Engineer: The target is a PadR family transcriptional regulator: MSVRSQLLKGVLDGCVLSIIEKETVYGYELSKKLQEAGLDDVSEGTIYPVLLRLQKNGYIRGDMRPSESGPNRKYYSLTDEGRAALNELAVEWERIAEPVTSLMKRGNKND

The starting nanobody, numbered sequentially, is: QVQLVESGGGLVQPGGSLRLSCAASGFTFEDYVMNWVRQPPGKGLEWVSDIVGDNAFTTYVDSVEGRFTIIRDNDKKMVYLQMTSLKTEDTAVYYCAKDNPGSLGDYLDHEGQGTQVTVSS

Analyst: All structures and binding effects here are computed predictions, presumably reasonable but not measured.

Engineer: Take D to G at position 50 and Y to H at 107. Binder D50 forms a salt bridge with target K74, and Y107 grazes target R73. Does this variant outperform the start?

Analyst: No, it is predicted to underperform badly, with no reliable binding pose. Losing the charge pair is a plausible cause, though the mutations aren't separated.

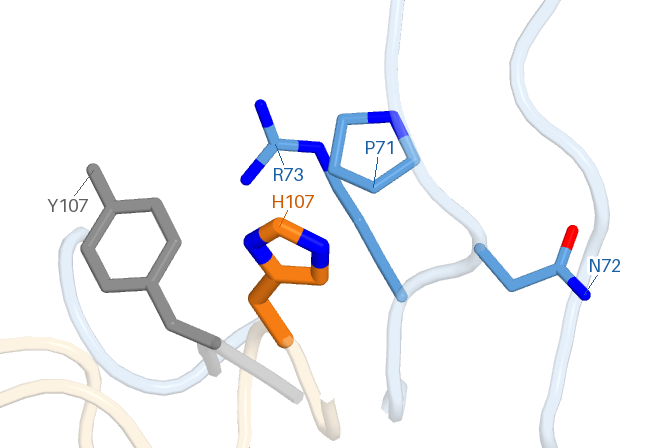
Y to H at 107 near target P71, N72 and R73, with the old side chain gray, the new orange and the target blue. The close-ups each come from a single predicted structure, whose polar contacts are dashed; some don't hold up in repeat predictions, and the text doesn't count them.

Engineer: Is binding lost with D to W at 50, again replacing target K74's partner, and G to T at 102, which brushes target E44?

Analyst: Yes, predicted binding declines, and the pose is uncertain. Tryptophan's bulk probably cannot substitute for a negative charge beside lysine.

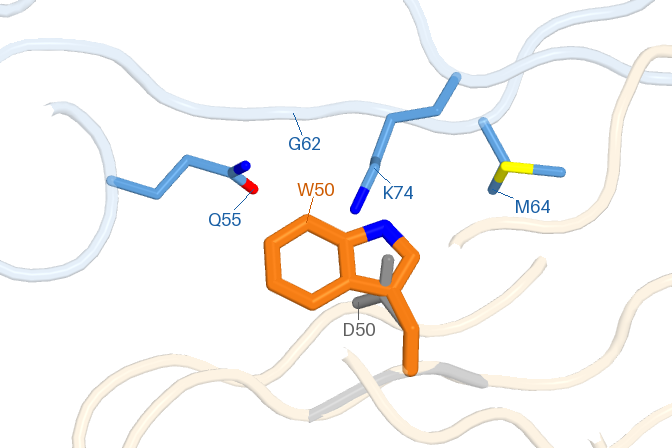
D to W at 50, overlaid on the starting pose, with target Q55, M64 and K74.

Engineer: Binder E30 makes a backbone hydrogen bond with target K56, and P101 rests against target Y48. How does E to Q at 30 with P to W at 101 compare?

Analyst: Its predicted affinity falls far short of the start's, without a dependable pose. Tryptophan may be too large where compact proline meets the tyrosine ring.

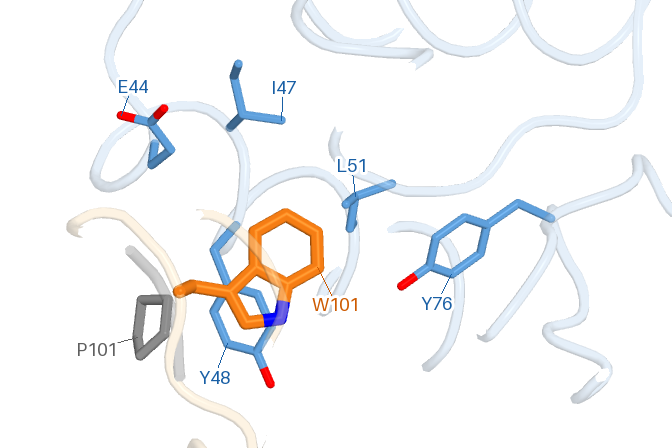
P to W at 101, overlaid on the starting pose, with target I47, Y48 and L51.

Engineer: Binder V33 has a backbone hydrogen bond with target Y48. D106 lies against target Y26 and G27 and hydrogen-bonds to the backbone of G27 and Y28. Is binding impaired by V to Q at 33 with D to F at 106?

Analyst: Yes, severely in the prediction, and no clear pose emerges. Phenylalanine cannot accept hydrogen bonds as aspartate does, which may contribute.

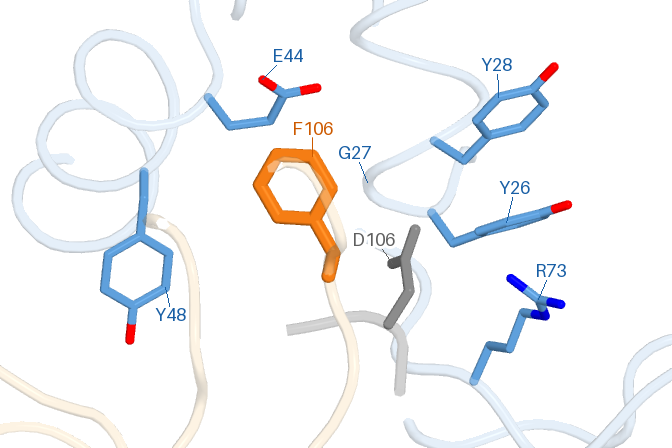
D to F at 106, overlaid on the starting pose, with target Y26, G27 and Y28.

Engineer: Binder L104 nestles among target G27, E44, I47 and Y48, sharing that tyrosine with P101. Is P to M at 101 with L to I at 104 harmful or helpful?

Analyst: Very harmful, by prediction, leaving the placement unresolved. Both replacements are hydrophobic, so proline's rigidity or leucine's shape probably matters.

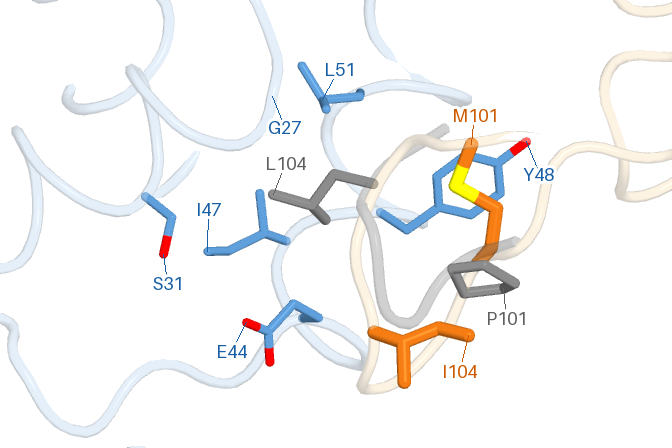
L to I at 104 and P to M at 101, overlaid on the starting pose, with target I47 and Y48.

Engineer: Binder N100 has no consistent contact. Does N to T at 100, with L to H at 104 in that same niche, outperform the start?

Analyst: No, expected binding is far weaker, with no trustworthy pose. Polar histidine may suit the surface around target I47 and Y48 poorly.

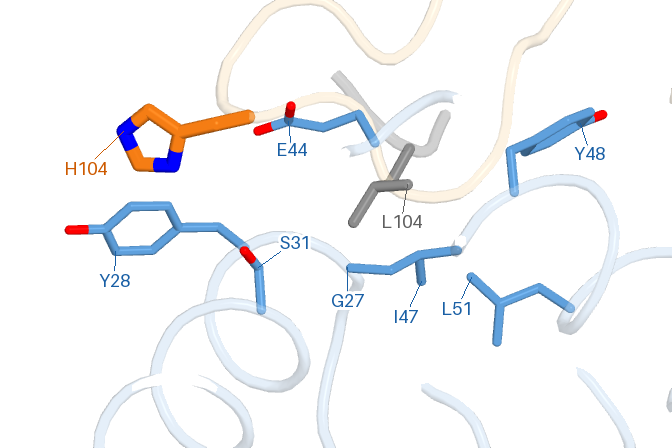
L to H at 104, overlaid on the starting pose, with target G27, I47 and Y48.

Engineer: Binder D31 skims target Y48 and L52, while D106 bonds to the target backbone. Is binding lost with D to Y at 31 and D to E at 106?

Analyst: Yes, modelled binding declines sharply, and the contacts are uncertain. Glutamate keeps the charge, so its extra length or the new tyrosine's bulk could be responsible.

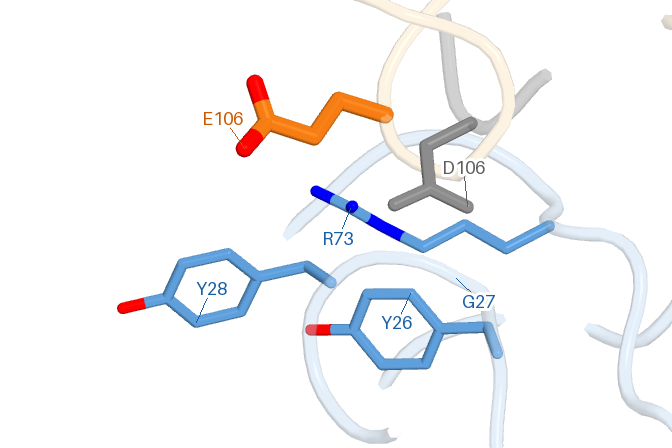
D to E at 106, overlaid on the starting pose, with target Y26, G27 and Y28.

Engineer: How does V to L at 33 with L to V at 104 compare? Both original residues contact target Y48.

Analyst: It falls far short in predicted affinity and has no settled pose. Valine at 104 may lack leucine's reach, or leucine at 33 may crowd the interface.

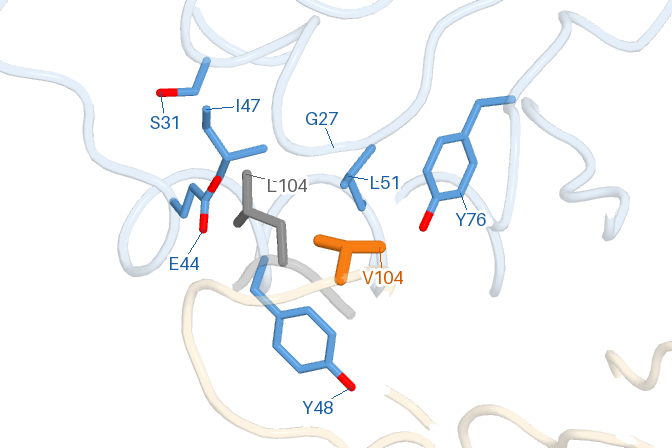
L to V at 104, with target E44, I47, Y48 and L51.

Engineer: Is binding impaired by D to M at both 50 and 106, the partners of target K74 and the G27 and Y28 backbone?

Analyst: Yes, it is predicted to be heavily impaired, with no credible pose. Methionine presumably replaces neither polar interaction. The start remains the current lead.

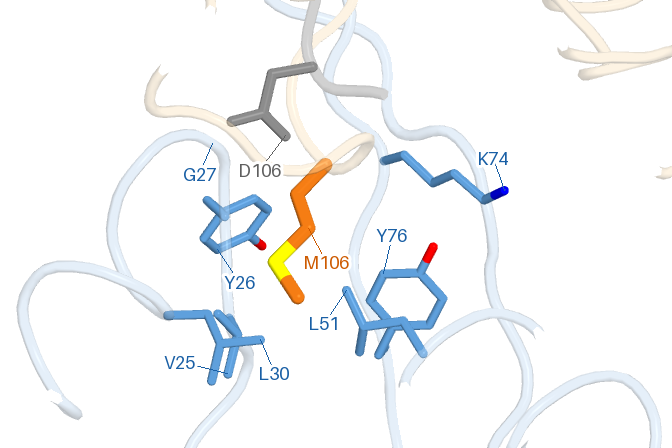
D to M at 106, with target Y26, G27 and K74.

Engineer: Binder G102 and Y107 only brush target E44 and R73, respectively. Is G to L at 102 with Y to N at 107 harmful or helpful?

Analyst: Very helpful, by prediction, and this becomes the current lead. L102 still just brushes E44, and N107 has no stable contact. However, binder L104 gains packing against target L51 and a backbone hydrogen bond with target Y76, while D106 now leans on target R73. The loop may seat better, though neither mutation can be credited alone.

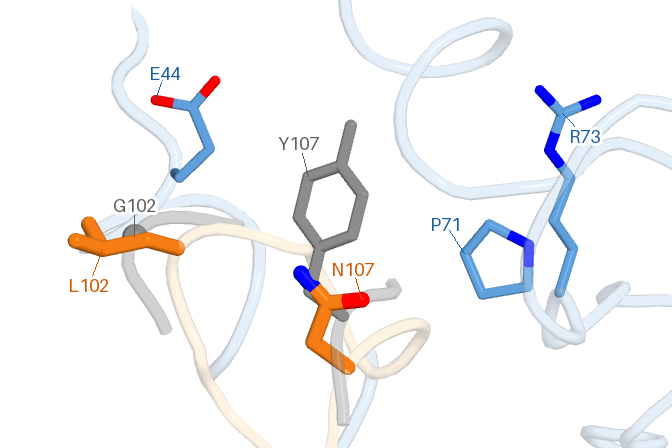
Y to N at 107 and G to L at 102, with target E44, P71 and R73.

Engineer: Does D to R at 50, opposite target K74, with N to V at the unengaged position 107 outperform the current lead?

Analyst: No, computed binding is far poorer, without a reliable pose. Arginine likely turns attraction to the lysine into repulsion.

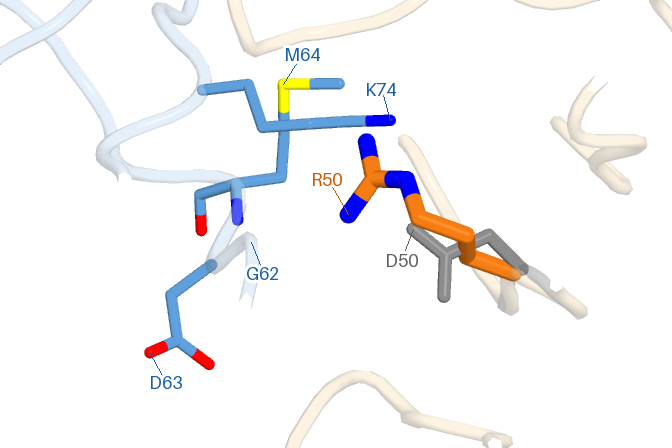
D to R at 50, overlaid on the lead's pose, with target M64 and K74.

Engineer: Is binding lost with D to W at 50 and P to R at 101, replacing partners of target K74 and Y48?

Analyst: Yes, predicted binding drops steeply, and the placement is unclear. The variant removes D50's salt bridge and probably disturbs packing against the tyrosine too.

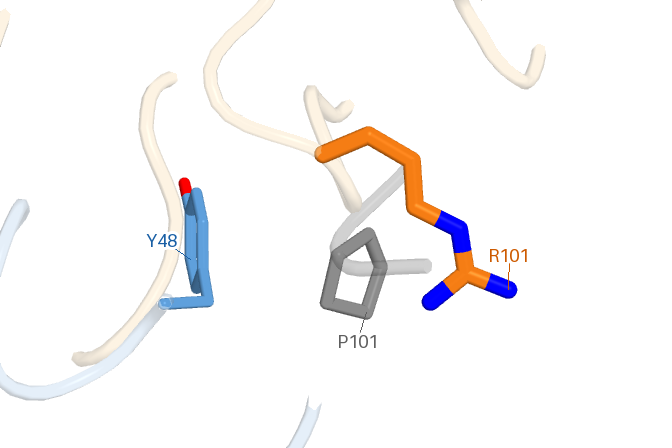
P to R at 101, overlaid on the lead's pose, with target Y48.

Engineer: Binder E30 has its backbone hydrogen bond with target K56, and N107 has no regular partner. How does E to D at 30 with N to E at 107 compare?

Analyst: It outperforms the current lead in predicted affinity and replaces it. D30 keeps the same bond, and E107 finds no lasting contact, so the contacts don't explain the gain.

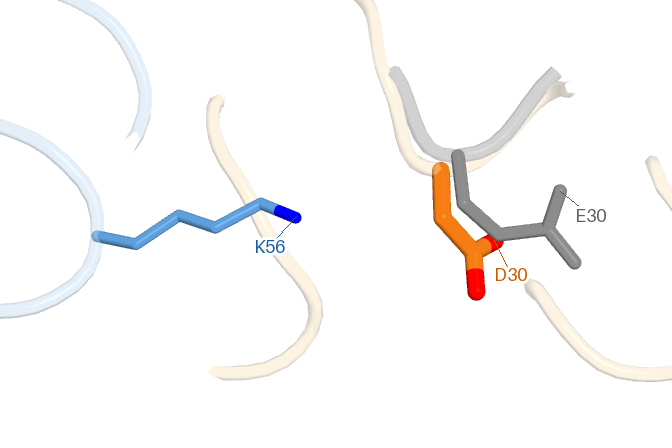
E to D at 30, with target K56.

Engineer: Binder V33 bonds with target Y48, and G105 lightly touches target Y48, M64, K74 and Y76. Is binding impaired by V to N at 33 with G to P at 105?

Analyst: Yes, greatly in the prediction, with no definite pose. Proline forbids many backbone shapes that glycine allows and may distort the loop, though asparagine could also contribute.

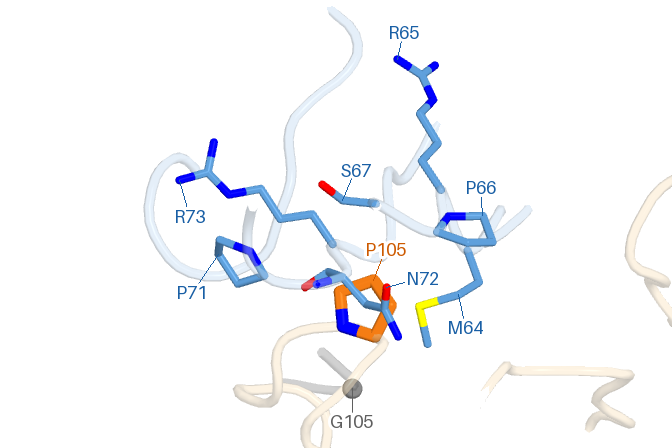
G to P at 105, overlaid on the lead's pose, with target M64, N72 and R73.

Engineer: Binder T59 skims target R61, G62 and D63, and L102 grazes target E44. Is T to V at 59 with L to F at 102 harmful or helpful?

Analyst: Harmful, as modelled. Both positions keep the same faint contacts, which leaves the decline unexplained.

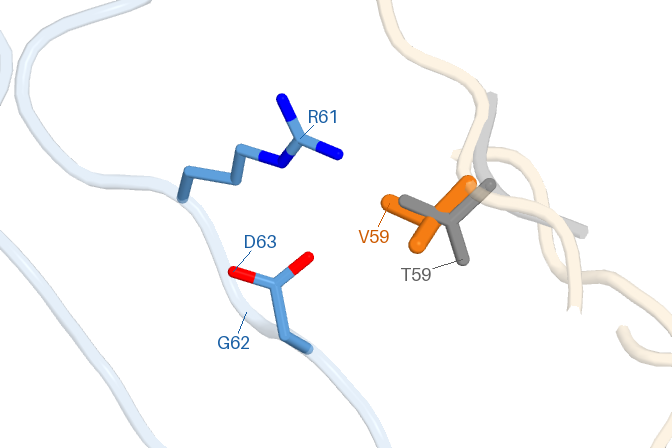
T to V at 59, with target R61, G62 and D63.

Engineer: Binder Y32 brushes target Y48 and L52, and L108 rests against target M64. Does Y to M at 32 with L to D at 108 outperform the current lead?

Analyst: No, it is expected to underperform by a wide margin, and its pose is uncertain. Charged aspartate probably makes a poor neighbour for methionine, and Y32 may help support its own loop.

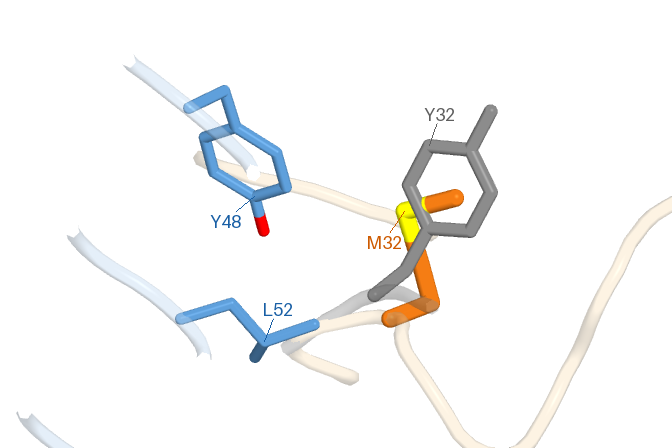
Y to M at 32, overlaid on the lead's pose, with target Y48 and L52.

Engineer: Binder G53 just reaches target K56, and N55 has no consistent contact. Is binding lost with G to E at 53 and N to G at 55?

Analyst: Yes, predicted binding declines sharply, with no dependable pose. Moving a glycine may reshape this turn, outweighing any attraction between glutamate and the lysine.

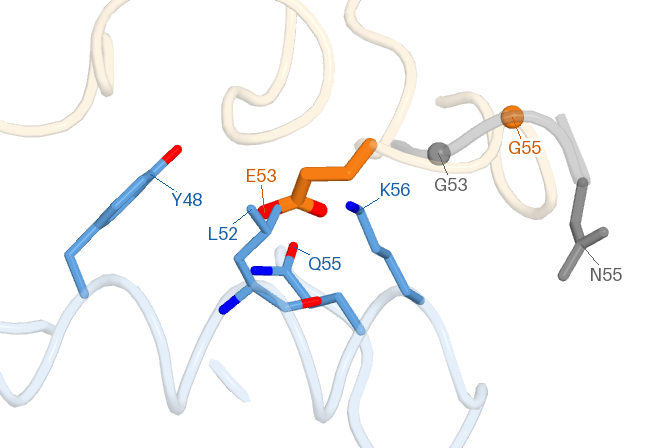
G to E at 53 and N to G at 55, overlaid on the lead's pose, with target L52, Q55 and K56.

Engineer: How does V to L at 33 with T to W at 59 compare? V33 bonds with target Y48, and T59 skims target R61 through D63.

Analyst: It falls far short of the current lead in predicted affinity. Yet L33 keeps the backbone bond, W59 lies against target R61, and binder F57 gains contact with target N57. The contacts don't explain the loss, though the added bulk might strain the fit.

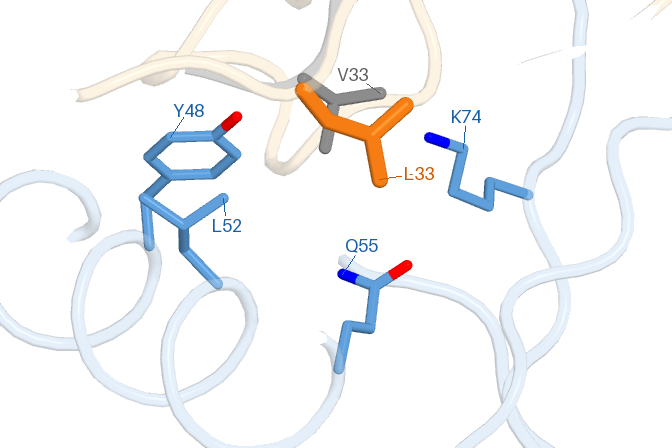
V to L at 33, with target Y48, L52, Q55 and K74.

Engineer: Which design is best overall?

Analyst: The one carrying E to D at 30, G to L at 102 and Y to E at 107, predicted to bind far better than the start: QVQLVESGGGLVQPGGSLRLSCAASGFTFDDYVMNWVRQPPGKGLEWVSDIVGDNAFTTYVDSVEGRFTIIRDNDKKMVYLQMTSLKTEDTAVYYCAKDNPLSLGDELDHEGQGTQVTVSS

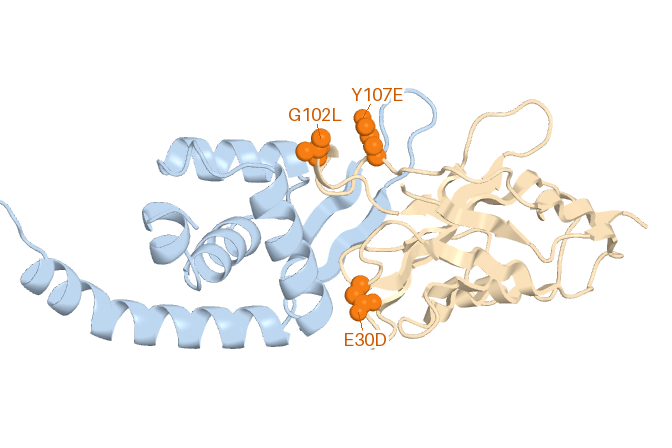
The final complex, with the target pale blue, the binder pale orange and side chains differing from the start as orange spheres.

Engineer: What does this target want from a binder?

Analyst: In the confidently modelled final complex, target Y48 is central, meeting binder V33, D99, P101 and L104. Target K74 forms salt bridges with binder D50 and D99. Binder D106 now hydrogen-bonds to that lysine's backbone and rests against target R73. Binder W47 and L108 cover target M64, while D30, V52 and F57 gather around target K56.

The predictions favor keeping aspartate at 50 and 106, leucine at 104 and 108, compact valine at 33, proline at 101, and glycine at 53 and 105. They favor changes at the margins, with leucine at 102 and acidic residues at 30 and 107. They disfavor removing or reversing the charge facing K74, and reshaping the side chains around Y48, even conservatively. Since the mutations all come in pairs, each single-position preference remains an inference.